Engineer: A loop tryptophan stands out at this site on a DUF4174 domain-containing protein from Rhodobacterales. The binder is a nanobody, and both chains are numbered sequentially, without an antibody scheme.

Target: MTRILAFVLSALIPLSAMAQDTGATDAAPPLIQPATDMTLSGFLWLNRPVVVFADTPNDPRYIDQIAMLRAEAARLTERDVLVLTDTDPGARSPVRQKLRPRGFQIVLIDKDGTVALRRPSPQSVREITRSIDKTPLRQREVEERRAAPSE

Starting nanobody: EVQLVESGGGLVKPGGSLRLSCAASGFTLSTYLSAWFRQAPGKEREFVSAISPVGNTNYADSVKGRFTISRDNAKNSLYLQMNSLRAEDTAVYYCAAVKDLFGSARDPENYDYWGQGTLVTVSS

In silico complex, binder last:
Amino acid sequence: MTRILAFVLSALIPLSAMAQDTGATDAAPPLIQPATDMTLSGFLWLNRPVVVFADTPNDPRYIDQIAMLRAEAARLTERDVLVLTDTDPGARSPVRQKLRPRGFQIVLIDKDGTVALRRPSPQSVREITRSIDKTPLRQREVEERRAAPSE
Amino acid sequence: EVQLVESGGGLVKPGGSLRLSCAASGFTLSTYLSAWFRQAPGKEREFVSAISPVGNTNYADSVKGRFTISRDNAKNSLYLQMNSLRAEDTAVYYCAAVKDLFGSARDPENYDYWGQGTLVTVSS
Repeated sequence: MTRILAFVLSALIPLSAMAQDTGATDAAPPLIQPATDMTLSGFLWLNRPVVVFADTPNDPRYIDQIAMLRAEAARLTERDVLVLTDTDPGARSPVRQKLRPRGFQIVLIDKDGTVALRRPSPQSVREITRSIDKTPLRQREVEERRAAPSE
Repeated sequence: EVQLVESGGGLVKPGGSLRLSCAASGFTLSTYLSAWFRQAPGKEREFVSAISPVGNTNYADSVKGRFTISRDNAKNSLYLQMNSLRAEDTAVYYCAAVKDLFGSARDPENYDYWGQGTLVTVSS
């Protein structure tokens, strides 16, 4: 865990023959991943979680929702979205305990922890990105990116 | 027993600096969302800054660039470095914490634990 990260960060290390760049860099986390034991506080000011709930992975609304999200992943990634899935109420994930869905539900959490969208039916990526783009937080992000890079 | 105790408040001239401390006991601060709020006389308590369990920080627009939040996990303590102080920064400053946030991190109603406050007065 932290020892591996510390050895990499310090290192130019006694691992030494040079900086060890194996070519395998940190891959970005997958856009869509199981919620598992994650809490929403870990995403504050870093990501916008999109949490997709269903009672079973065979729910047609869940299947449709995941297909929509995969088809336009780049638009979601541009806005720092990560998709968390929970299709097993019995697992009692922290996000399920906090958000308390019934049946299928999609919930968008903005970077400040507020619920920006909560719907019992699938939402298109356009609907999700529109909900993000109208917020002052997103508008400020876009302005800061224009101001910062000089090329 | 969970306790948050602020210190470091006082009187300072405009343009001056202060460092506030908040010592936590009864829980491990680094697993909580931790924040500073302030309340000026006659006003509502307002968000100043927060630091997430993984170390991400956020600031109110009015203090951004002047204040720095930090956490020392070995000392189980939260800090607020306040530079370029202004008269409008005069307030009682409160340390707050919550384990699992539900809702806005800027809303004081979403925090479970609070200190007693420390007074900061910015006056010529």

Analyst: That tryptophan is W45, and all three of the binder's CDR loops meet it. The structures and outcomes here are computed predictions, with no experiment behind them.

Engineer: The first candidate is L101→V in CDR3. The leucine rests against target L44, and its backbone hydrogen-bonds to target S41. What happens?

Analyst: It is expected to be a stronger binder and becomes the current lead. Valine keeps both contacts and also packs against S41, while binder D100 gains hydrogen bonds to target S41 and the backbone of L40 and S41. The shorter, beta-branched side chain may help seat its neighbor.

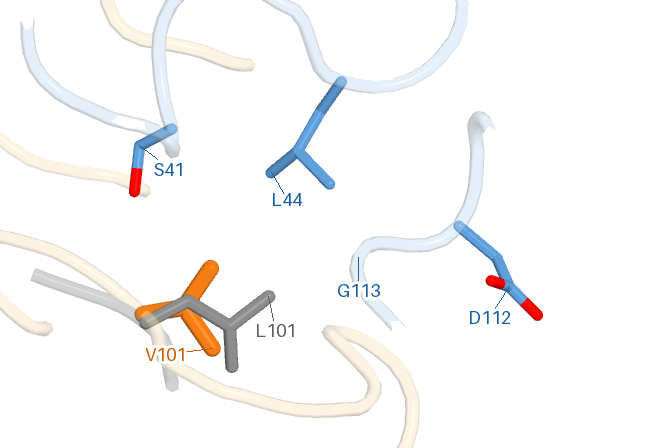
L101→V near target S41 and L44, with the old side chain gray, the new one orange and target residues blue. These views use one predicted model apiece and draw its polar contacts as dashes; the discussion ignores those that don't recur across predictions.

Engineer: What about A105→V? The alanine touches target L44 and W45 and shares a backbone hydrogen bond with target D112.

Analyst: That is computed to be strongly unfavorable. No reliable bound arrangement emerges, so I can only infer that the space is too tight for two more methyl groups.

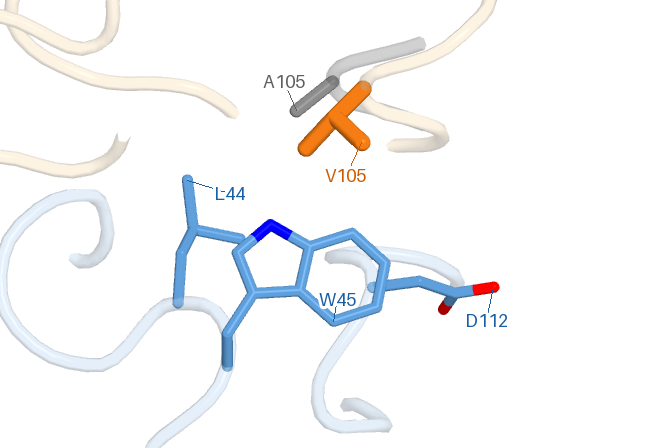
A105→V with target L44, W45 and D112.

Engineer: Next is P53→N + D100→N. The CDR2 proline lies against target S41. Besides its bonds to target L40 and S41, D100 touches target T39 and K98 and bonds to K98 through its own backbone.

Analyst: A much weaker binder is expected, and the complex cannot be placed with confidence. Losing the aspartate's charge could disrupt its bonds, or losing proline could loosen CDR2. The pair does not separate the two.

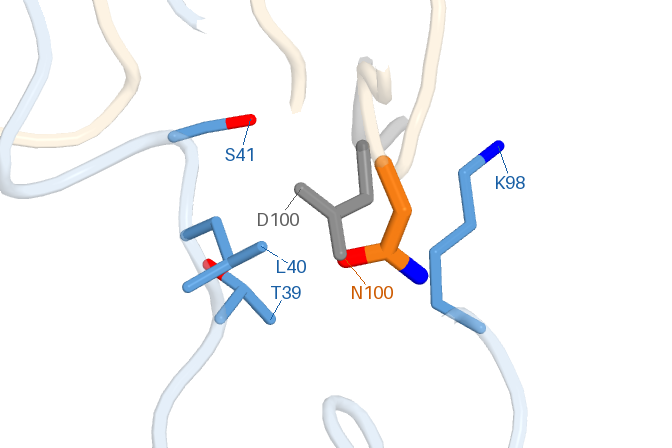
D100→N with target T39, L40, S41 and K98.

Engineer: How does G103→S fare? The glycine makes a backbone-to-backbone hydrogen bond with target G113.

Analyst: It is computed to be unfavorable. Serine loses that bond and only grazes target D112, G113 and T114, and binder D100 loses a bond to target S41. Glycine probably permits a close approach or backbone shape that a side chain hinders.

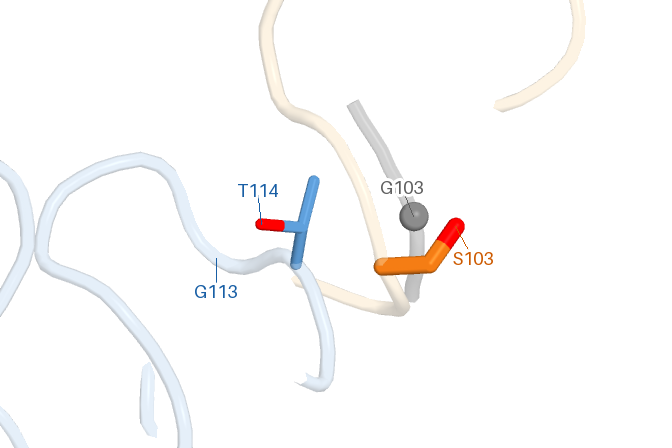
G103→S beside target G113 and T114.

Engineer: And G103→H + S104→R? That replaces the same glycine, plus a serine that just brushes target D112 and T114.

Analyst: This candidate is also expected to be weaker than the current lead. Both new residues make only marginal contact, the bond to target G113 disappears, and binder D100 loses its bond to the target's L40 backbone. That fits a need for glycine, though arginine may contribute.

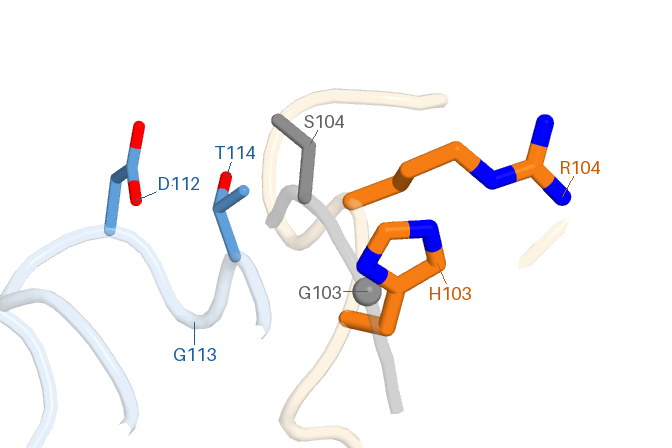
G103→H + S104→R with target D112, G113 and T114.

Engineer: What does V101→I do? The valine packs against target S41 and L44, with its backbone bonded to S41.

Analyst: The mutation is computed to be neutral, so valine stays. Isoleucine keeps both S41 interactions but leaves L44, suggesting that beta branching matters more here than touching that leucine.

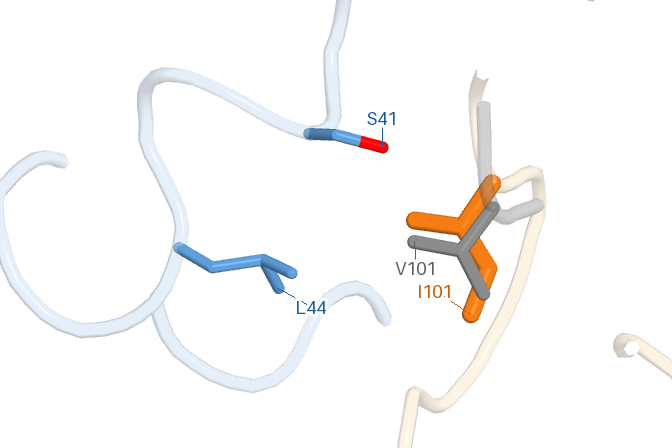
V101→I near target S41 and L44.

Engineer: In CDR2, N56→W replaces an asparagine that hydrogen-bonds to the backbone of target L44.

Analyst: The result is expected to be a weaker binder. Tryptophan lies against target L46 instead, and that hydrophobic contact apparently fails to repay the lost bond.

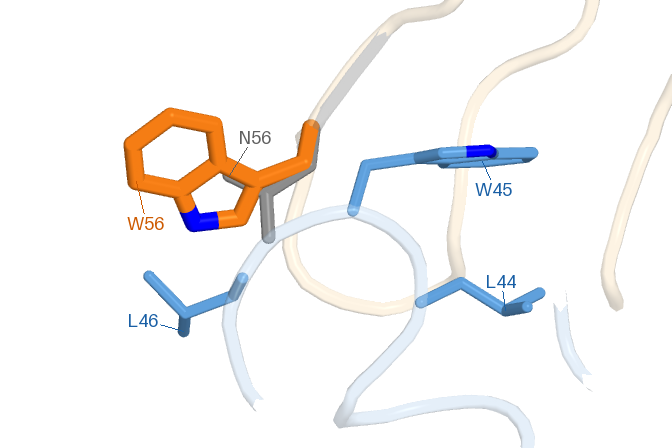
N56→W near target L44, W45 and L46, with the old binder laid onto the new pose.

Engineer: What about L33→A in CDR1? The leucine sits against target L44 and W45.

Analyst: Predicted binding is about unchanged, and the current lead keeps leucine. Alanine hardly reaches L44, but binder S52 now packs there, which may compensate.

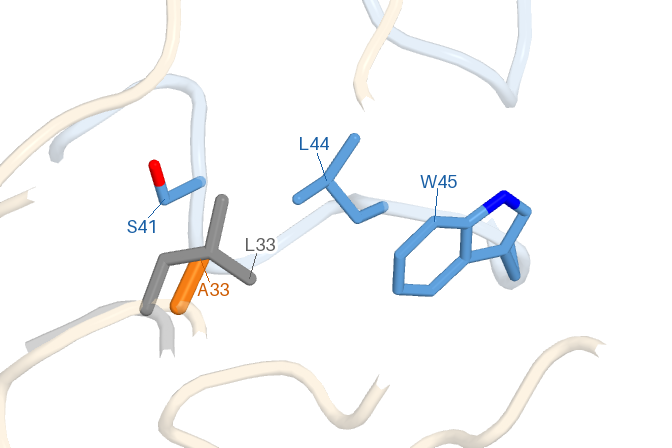
L33→A with target S41, L44 and W45.

Engineer: Back in CDR3, F102→V replaces a ring that contacts target L99 and V115.

Analyst: That is computed to be strongly favorable, and it joins V101 in the current lead. The new valine packs against K98 and L99 in a target helix. Binder D100 stops packing on target K98, and binder V101 on target L44. A compact hydrophobic group may fit better beside the helix, though the contacts alone don't explain so large a gain.

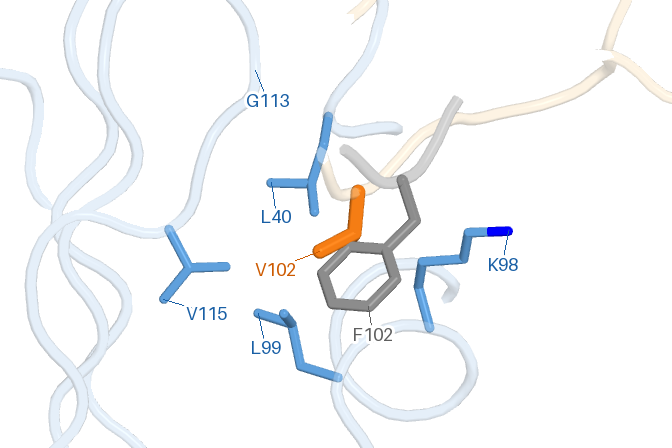
F102→V among target L40, K98, L99 and V115.

Engineer: Then K99→N + V101→L? The binder's lysine only skims target S41, and the valine's backbone bonds to that serine.

Analyst: Together they are computed to be unfavorable. Asparagine remains just as peripheral, while leucine keeps the bond and reaches target L44. The earlier comparison at 101 points to leucine as the likely cost, although losing the lysine could matter too.

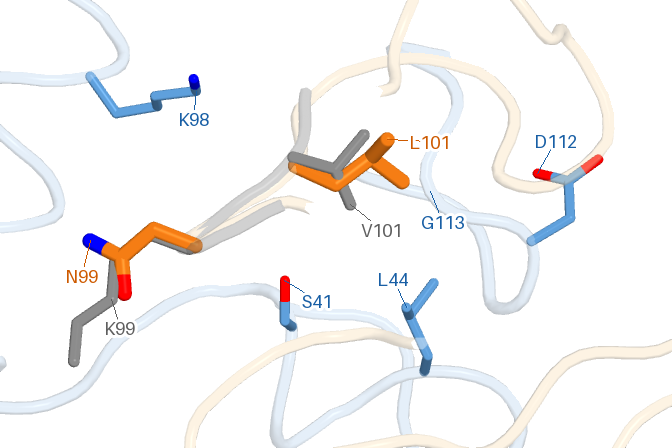
K99→N + V101→L with target S41, L44 and K98.

Engineer: How about S52→N + S104→N? Binder S52 rests on target W45, and S104 lightly touches target D112, G113 and T114.

Analyst: This one is expected to be a stronger binder, and both mutations enter the current lead. N52 keeps the W45 contact and hydrogen-bonds to the target backbone at S41, G42 and L44, while N104 packs against target T114. Binder D100 and V101 regain packing on target K98 and S41 respectively, while binder V54 leaves target G42 and A105 leaves W45. An amide can both donate and accept hydrogen bonds, which plausibly suits that stretch of backbone, but neither mutation can take sole credit.

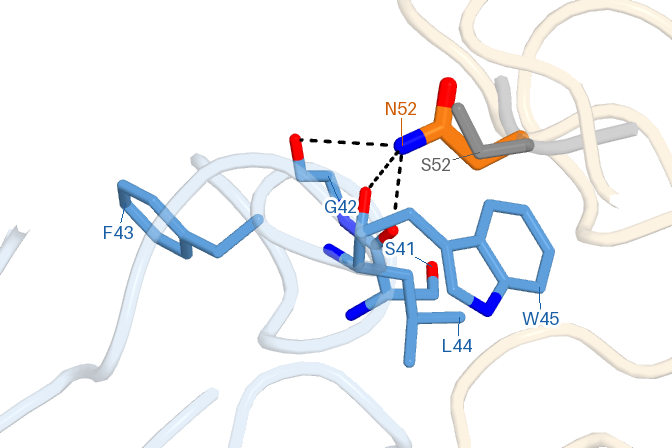
S52→N beside the target stretch from S41 to W45.

Engineer: Next is D100→H. The aspartate now touches target T39, L40 and K98, bonds to the L40 and S41 backbone, and uses its own backbone to bond with K98.

Analyst: It is computed to be highly unfavorable, with no dependable pose. A larger, mostly neutral ring probably cannot replace a carboxylate that accepts bonds from neighboring backbone amides at the start of a helix.

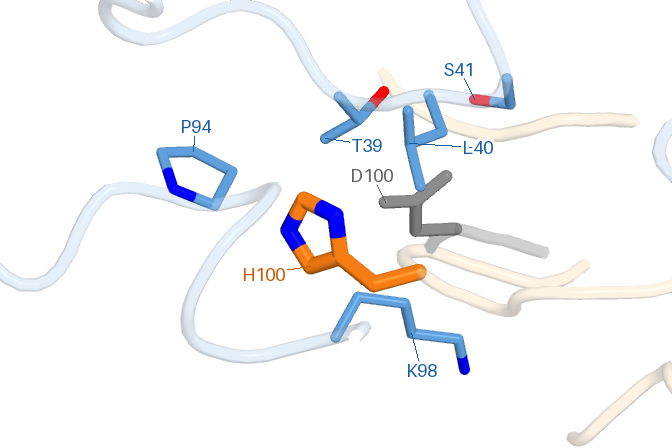
D100→H laid onto the earlier design's pose, with target T39, L40, S41 and K98.

Engineer: What happens with V102→F in this background? The valine contacts target K98 and L99.

Analyst: The candidate is expected to be a far weaker binder. Yet phenylalanine keeps both contacts and adds target V115, binder D100 and V101 gain bonds to target S41, and binder A105 regains target W45. The contacts don't explain the loss. The ring may impose strain, and both comparisons favor valine.

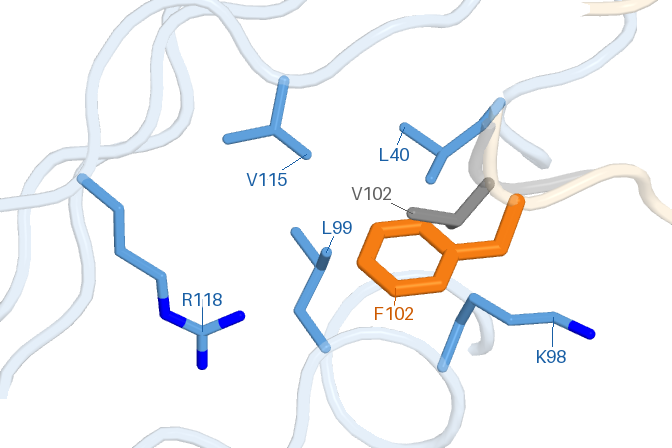
V102→F near target K98, L99 and V115, with the old binder laid onto the new pose.

Engineer: And N52→W? The asparagine touches target W45 and bonds to the backbone of target S41, G42 and L44.

Analyst: Much weaker binding is expected, and no trustworthy complex results. The indole is probably too bulky here and cannot reproduce the amide's bonds.

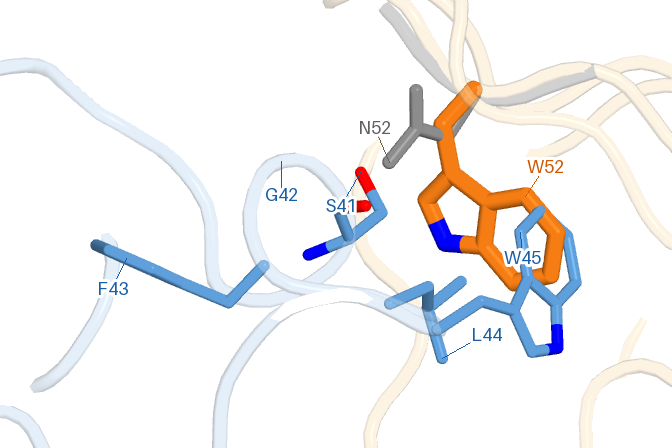
N52→W laid onto the earlier design's pose, with target S41 through W45.

Engineer: N52→V + N104→M replaces that same asparagine and the one resting on target T114. How does it compare?

Analyst: The pair is computed to be unfavorable. Valine packs against target L44 and W45 without the backbone bonds, and methionine still meets T114. Binder A105 regains W45, but binder P53 and V101 lose their packing on target S41. The missing bonds are the likeliest cause, though methionine's effect is not isolated.

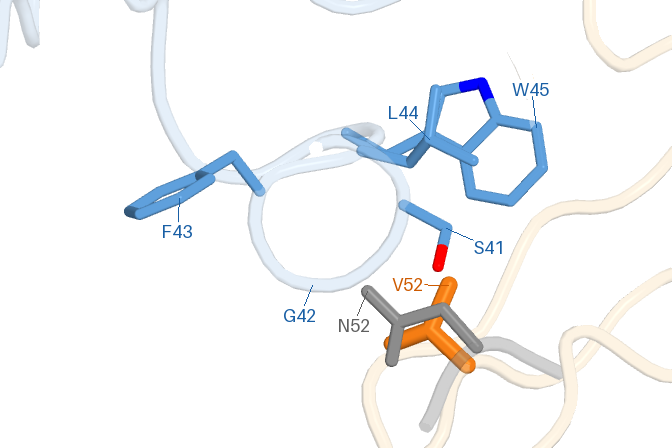
N52→V with target S41, G42, F43, L44 and W45.

Engineer: Which design comes out best overall?

Analyst: The one carrying S52→N + L101→V + F102→V + S104→N. It is expected to be a much stronger binder than the start, and its interface is predicted with confidence.

Final nanobody: EVQLVESGGGLVKPGGSLRLSCAASGFTLSTYLSAWFRQAPGKEREFVSAINPVGNTNYADSVKGRFTISRDNAKNSLYLQMNSLRAEDTAVYYCAAVKDVVGNARDPENYDYWGQGTLVTVSS

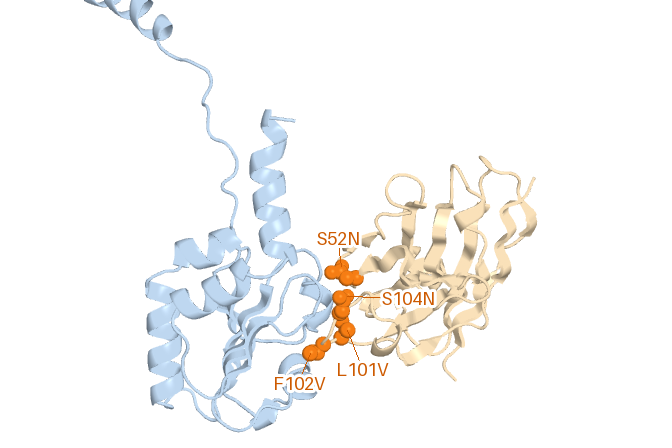
The whole final complex, with the target pale blue, the binder pale orange and side chains that differ from the start as orange spheres.

Engineer: So what does this target want from a binder?

Analyst: The predictions favor compact residues that hydrogen-bond to the target's backbone. Binder N52 and D100 do this along the target stretch from L40 to L44, while glycine at 103 and alanine at 105 pair their backbones with target G113 and D112. Binder position 101 suits a beta-branched residue against target S41, and 102 a small hydrophobic one against target K98 and L99. Asparagine at 104 meets target T114, though its own contribution is uncertain. Binder L33, A50, N52 and N58 surround target W45, with alanine tolerated at 33.

The predictions argue against aromatic bulk at binder positions 52, 56 and 102, against replacing D100, and against enlarging G103 or A105. Extra contacts alone do not make a candidate better at this site.